Fitting a helical minibinder to a PilZ domain

A surface that mixes greasy side chains with exposed backbone poses a double chemical problem: a binder must cover the hydrophobic patches while offering hydrogen bonds to the polar groups it takes away from water. This site, on a PilZ domain-containing protein from Gammaproteobacteria, spread both across strands and loops. A 69-residue minibinder met it with two helices.

Target sequence: MGILDKNYSEKRDFIRMKISAPLNAKLSLDSDTIEGQCRDLSGGGMQVETTTPVAVGTELEVEISSAHGHNPTLRARARVVRSTAGENETHILGLEITQVLQ

Starting binder: GPDFEAIAKTEEAGIDYLIKIRMRLVRLRNRYRYGKGLSSAERRRIVREFEEARRQWNELVRIIRRMRQ

This is the structural model for those sequences.
Amino acid sequence: MGILDKNYSEKRDFIRMKISAPLNAKLSLDSDTIEGQCRDLSGGGMQVETTTPVAVGTELEVEISSAHGHNPTLRARARVVRSTAGENETHILGLEITQVLQ
Amino acid sequence: GPDFEAIAKTEEAGIDYLIKIRMRLVRLRNRYRYGKGLSSAERRRIVREFEEARRQWNELVRIIRRMRQ
């Protein structure tokens, strides 16, 4: 049993980092892309706010870039593990990052 | 460890580095879970590296939060 097993109790949790400056998120699904904003980062993944809903369980690629960056900062495969209502008809998607892409 | 005060001269630079740590955490978890032929020593090394990356994540978050004050 190790720190990376589901049943392991870690001594320290990851502190969640809320994102206050623009951090763009592009979600690539089968036939479409969805634009959104990364709202926080945690040890388990991230939260992305979109205007288009995405069903829990959906697997997708996410590309994170800053307003000042010229290249994507992160390209990854992720799974939607949570979807809740945001403000003004938006959706807050919790993403679990499953694989980093190059 | 890294000089996070120097790295996080701006919030944007700090966030960029947090993303790098996040990527390392994913790679370490996947190597641990899906790596073939890992010895017990190699598994312990991966756990140590993951714990160090977690400490760096939390330290950097605290530094960025202080900048916002």

Every structure and outcome here came from computation, not from an assay. Each variant was made from and compared with the best design so far, called the reference, which at first was the starting binder.

1. Binder arginine 29, in the first helix, was changed to valine. The arginine had rested against target Leu4 and hydrogen-bonded to the backbone of Ile97 and Thr98. The binder bearing this replacement was predicted to stick far worse than the reference. Val29 touched target Tyr8 instead, and binder Arg33 lost its bond to the Leu4 backbone. A short hydrocarbon probably could not stand in for arginine's long, polar reach.

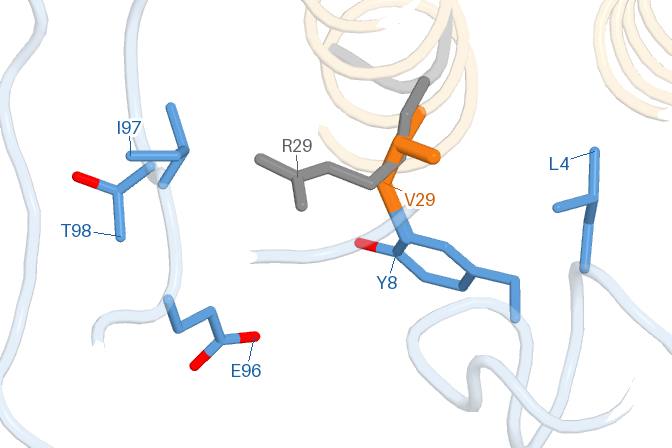
Arginine 29 to valine, with the old side chain gray, the new one orange, and target Leu4, Tyr8, Ile97 and Thr98 blue. Dashes in these pictures mark polar contacts in a single prediction; the text follows the consensus of the predictions, so the two can differ.

2. In the second helix, arginine 65, which had bonded to the backbone of target Arg16, was changed to aspartate. With this replacement, modelled binding was looser. Asp65 only grazed target Met17, and binder Ile19 left target Leu74. Aspartate is short and ordinarily cannot donate a side-chain hydrogen bond, which likely explains the loss.

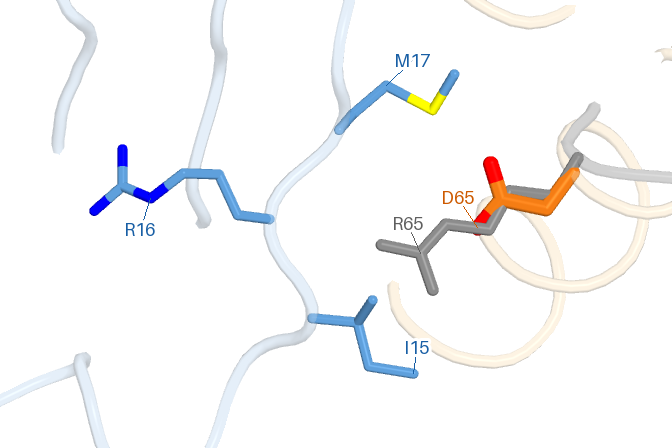
Arginine 65 to aspartate, with target Ile15, Arg16 and Met17.

3. Binder valine 61, which lay against target Ile15 and Met17, was changed to leucine. With leucine in place, expected binding was greatly reduced. No reliable bound arrangement emerged, so there were no new contacts to inspect. The longer side chain may have been a poor fit.

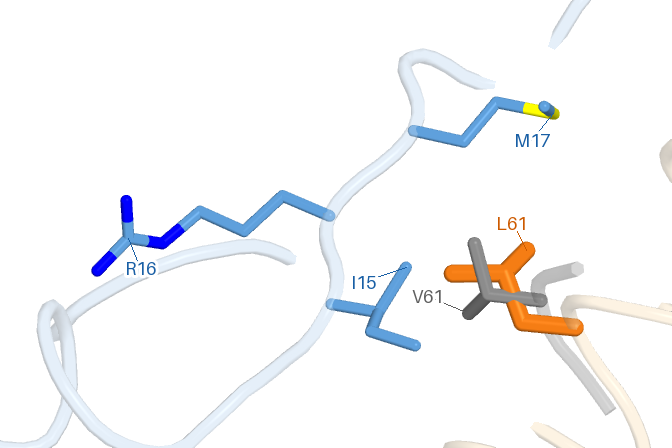
Valine 61 to leucine, with target Ile15, Arg16 and Met17.

4. Binder valine 26, nestled against target Ile97, Gln99 and Val100, was changed to isoleucine. This variant was predicted to hold the target far less well than the reference. Ile26 kept Ile97 and Val100 but not Gln99, and binder Ile15 lost target Met17. Perhaps the extra carbon disturbed the seating of the helix, though these modest changes hardly explain so large a drop.

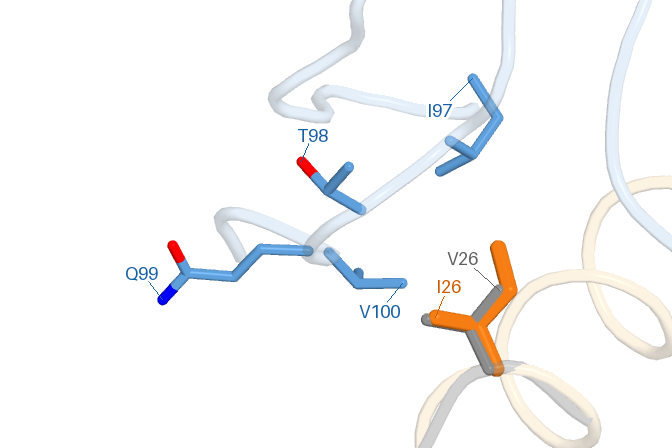
Valine 26 to isoleucine, beside target Ile97 through Val100.

5. Binder isoleucine 15, which had covered target Met17 and Ile19, was changed to arginine. Here the computed binding was much looser. Arg15 reached target Ile19 and Leu23 but gave up Met17, while binder Val26 lost target Gln99. Placing a charge among these hydrophobic side chains was probably costly.

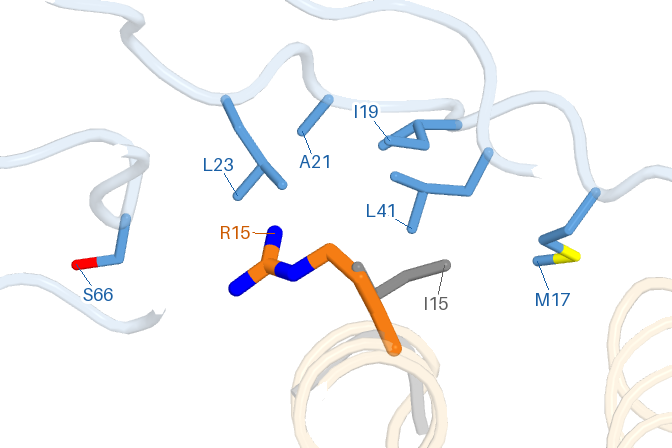
Isoleucine 15 to arginine, with target Met17, Ile19 and Leu23.

6. Two binder replacements came together: methionine 23 to lysine and phenylalanine 50 to tyrosine. The methionine had touched target Leu74 and Val100, and the phenylalanine target Leu4 and Phe14. With both applied, predicted binding was enhanced, and this variant became the reference. Both positions kept their partners, although binder Ile19 lost target Leu74. Lys23 added a hydrogen bond to the target's Thr73 backbone, while Tyr50 gained packing against target Ile3 and Glu10 and a hydrogen bond to the latter. Adding polar tips while preserving packing may have helped, but neither replacement could be credited alone.

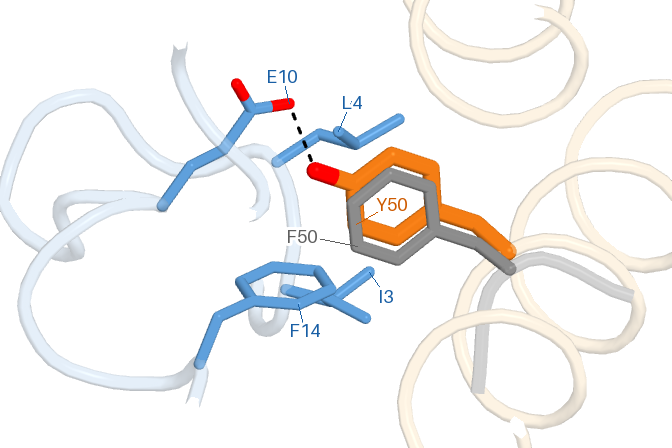
Phenylalanine 50 to tyrosine, with target Ile3, Leu4, Glu10 and Phe14.

7. Binder glutamate 12 was changed to asparagine, and arginine 68 to valine. In this reference the glutamate had no persistent partner, while the arginine bonded to the backbone of target Lys18. The binder bearing both was predicted to stick far worse. Neither new residue held a lasting contact, and binder Ile15 lost target Ile19. The missing backbone bond was a plausible cause, though Asn12 could have contributed.

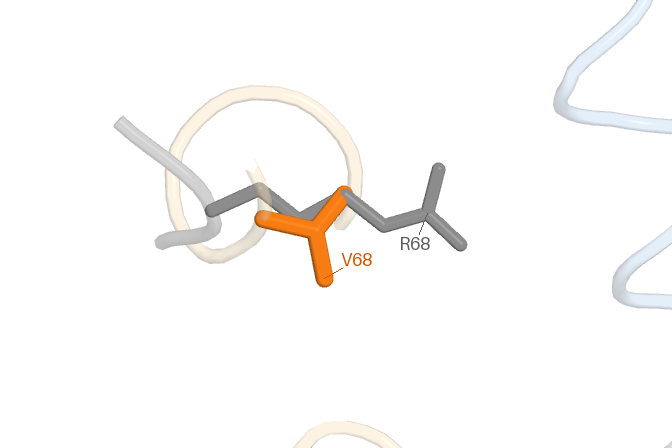
Arginine 68 to valine, with the old binder overlaid on the new pose.

8. Binder valine 47, which touched target Ile3, was changed to isoleucine. In the prediction, this variant bound about as tightly as the reference, which was retained. Ile47 merely brushed target Leu4, suggesting that the original contact had contributed little.

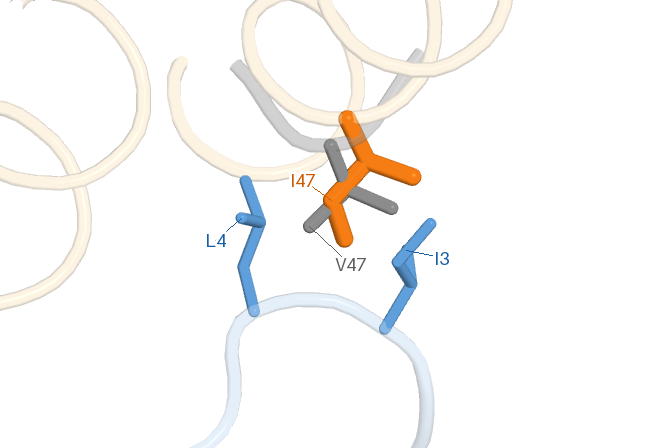
Valine 47 to isoleucine, near target Ile3 and Leu4.

9. Binder isoleucine 15 was changed to leucine, and leucine 25 to arginine. The former had contacted target Met17 and Ile19, the latter target Phe14. With the pair applied, expected binding fell sharply. The binder could not be placed with confidence. An altered shape at position 15 or a charge beside the Phe14 ring might have been responsible.

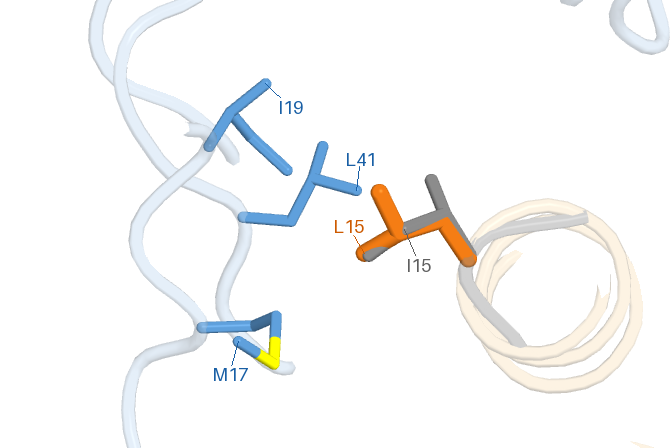
Isoleucine 15 to leucine, overlaid on the reference pose, with target Met17, Ile19 and Leu41.

10. Binder glutamate 11 was changed to arginine, and glutamate 51 to valine. Glu11 had hydrogen-bonded to target Ser20, and Glu51 had leaned on target Ile3. This variant was computed to stick far less well than the reference. Arg11 only skimmed target Met17, Lys18 and Ser20, and Val51 scarcely reached Ile3. Binder Ile15 also lost Met17, and binder Arg68 its bond to the Lys18 backbone. The charge reversal may have unsettled the grip on this loop, but it was not tested alone.

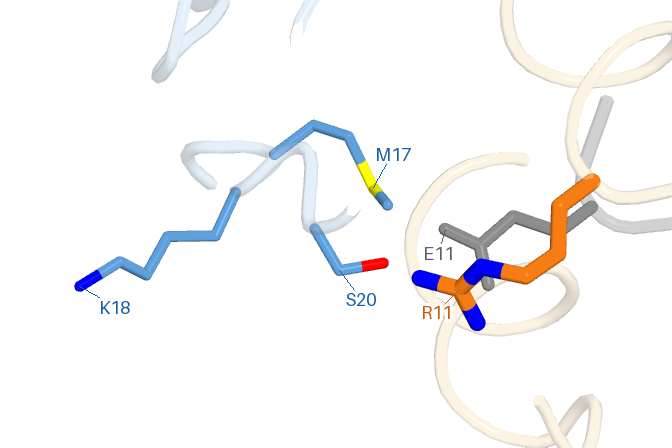
Glutamate 11 to arginine, with target Met17, Lys18 and Ser20.

11. Binder aspartate 16, which had no consistent contact with the target, was changed to glutamine. Modelled binding was much like that of the reference, and the replacement was not kept. Gln16 came just within reach of target Ser66 and Thr73, probably too lightly to matter.

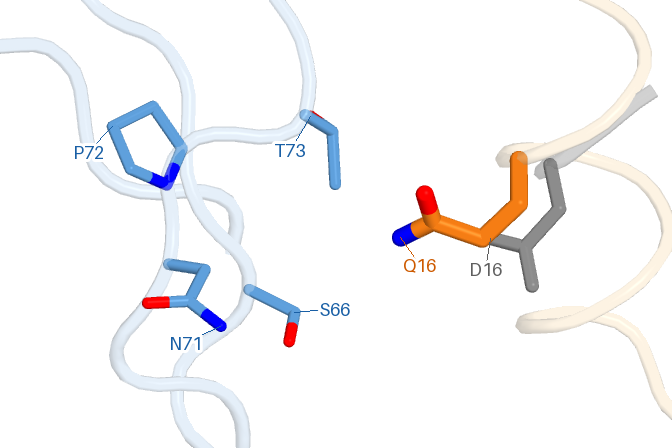
Aspartate 16 to glutamine, with target Ser66, Asn71, Pro72 and Thr73.

12. Binder tyrosine 50 was changed to valine. Its ring had lain among target Ile3, Leu4, Glu10 and Phe14, with a hydrogen bond to Glu10. With valine there, predicted binding was greatly weakened. No dependable pose was found; a small branched side chain presumably could not span the surface that a ring had covered.

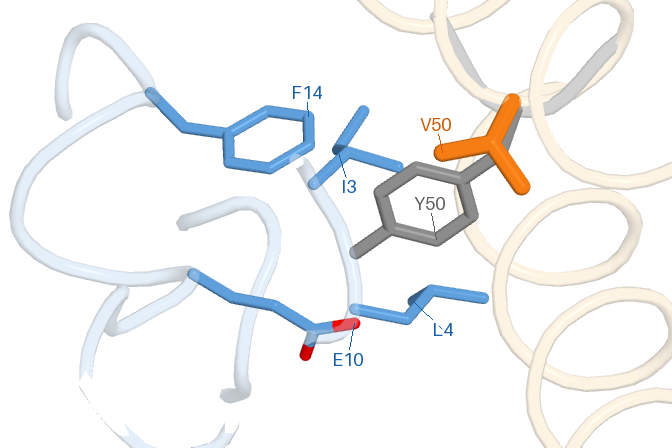
Tyrosine 50 to valine, overlaid on the reference pose, with target Ile3, Leu4, Glu10 and Phe14.

13. Binder isoleucine 15 was changed to tyrosine, and arginine 65 to leucine. The isoleucine had sat against target Met17 and Ile19, and the arginine had bonded to the target's Arg16 backbone. The binder carrying both was predicted to hold on far worse. Its pose shifted, leaving Tyr15 without a stable partner and Leu65 against target Met46. Binder Arg22 lost its bond to the target's Ser42 backbone, and binder Val26 left target Gln99. Either the bulky ring or the lost hydrogen-bond donor could have prompted the move.

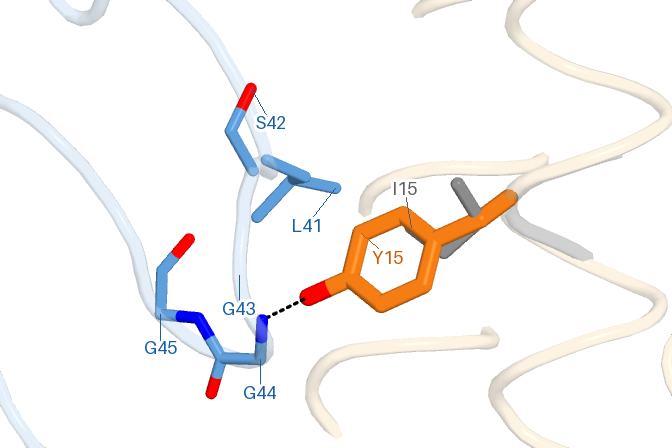
Isoleucine 15 to tyrosine, with the old binder overlaid on the new pose beside target Leu41 through Gly45.

14. Binder tyrosine 32 was changed to valine, and tyrosine 50 back to phenylalanine. Both had touched target Leu4, with Tyr50 also engaging Ile3, Glu10 and Phe14. With these replacements, expected binding was much reduced. The bound arrangement was too uncertain to read. Since the starting binder had accommodated Phe50, suspicion fell on losing the ring at position 32, although this variant could not prove it.

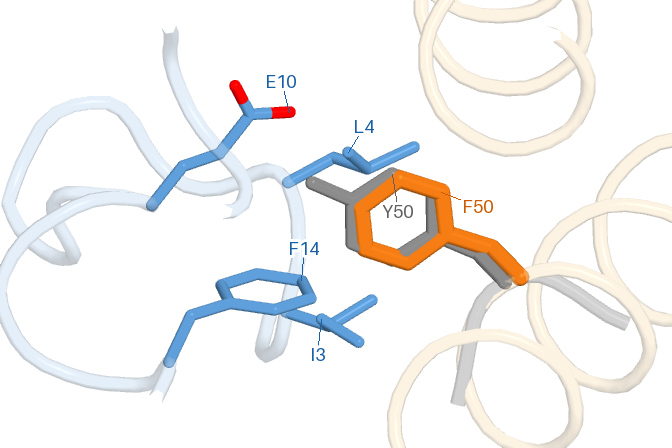
Tyrosine 50 to phenylalanine, overlaid on the reference pose, with target Ile3, Leu4, Glu10 and Phe14.

15. Binder valine 61 was changed to leucine, now alongside Lys23 and Tyr50. The valine still rested on target Ile15 and Met17. This binder was predicted to stick far worse than the reference. Leu61 kept those partners and added target Arg16. Binder Glu11 gained a bond to the target's Ser20 backbone and binder Ile15 reached target Leu23, but binder Leu18 lost Met17 and binder Val26 lost target Gln99. Together with variant 3, this suggested that leucine's bulk disturbed the surrounding fit.

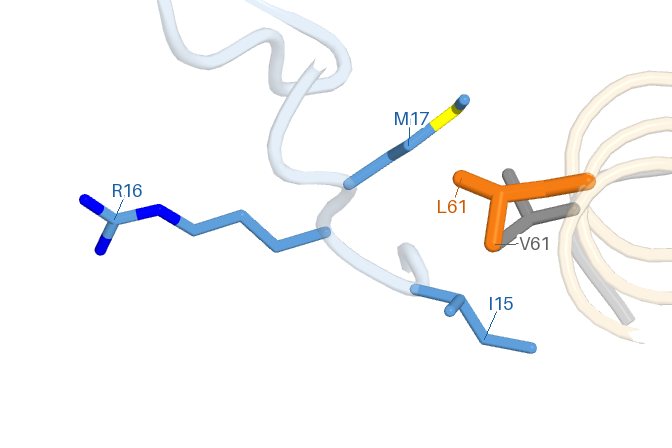
Valine 61 to leucine, beside target Ile15, Arg16 and Met17.

16. Binder arginine 22 was changed to glutamine. The arginine had bonded to the backbone of target Ser42 and Gly43 and lain against Gly43, Gly44 and Ile97. Modelled binding was tighter, and this variant became the reference. Gln22 bonded to the backbone of Ser42 and Gly45 and kept Ile97. Binder Ile19 gained target Leu41, and binder Leu25 and Trp57 reached Gly43, although Val26 lost target Gln99 and Tyr50 lost target Glu10 altogether. The smaller, neutral amide probably let both helices settle closer to this glycine-rich turn.

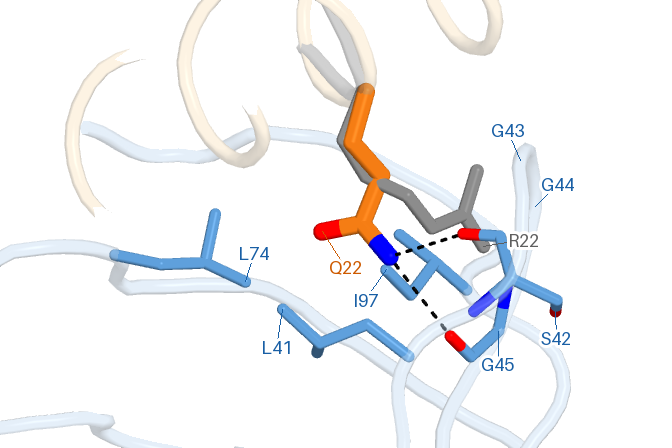
Arginine 22 to glutamine, with target Leu41 through Gly45, Leu74 and Ile97.

The best design was variant 16, carrying Gln22, Lys23 and Tyr50. It had a confidently modelled interface and was predicted to bind far better than the start.

Final binder: GPDFEAIAKTEEAGIDYLIKIQKRLVRLRNRYRYGKGLSSAERRRIVREYEEARRQWNELVRIIRRMRQ

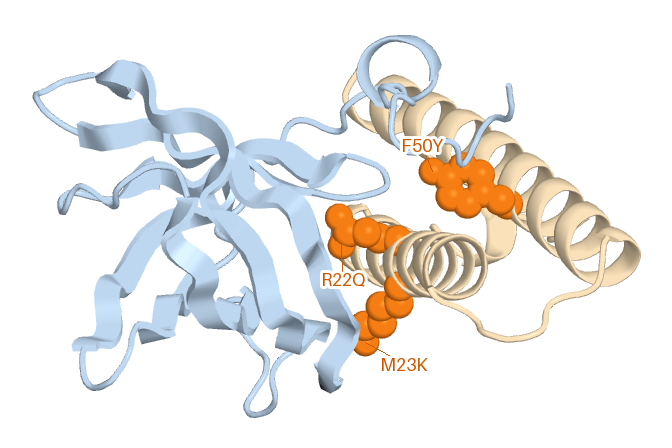
The final complex, with the target pale blue, the binder pale orange and the side chains that differ from the start as orange spheres.

Against this target, the predictions favored closely fitted hydrophobic side chains: binder Ile15 and Val61 around target Met17, and binder Val26 against target Ile97 and Val100. They also favored an aromatic ring at position 50, which joined binder Tyr32 and Trp57 in covering the target's Leu4 and Phe14 region. Around this packing, the preferred design offered hydrogen bonds to the target backbone, through a compact glutamine at 22, lysine at 23, and arginines at 29, 65 and 68. Positions 16 and 47 tolerated the replacements tried.

The predictions argued against enlarging either Val26 or Val61, putting arginine at 15, shrinking the ring at 50 to valine, or trading the arginines at 29 and 65 for short side chains. They suggested similar caution at 11, 25, 32 and 68, though those positions were only ever changed in pairs.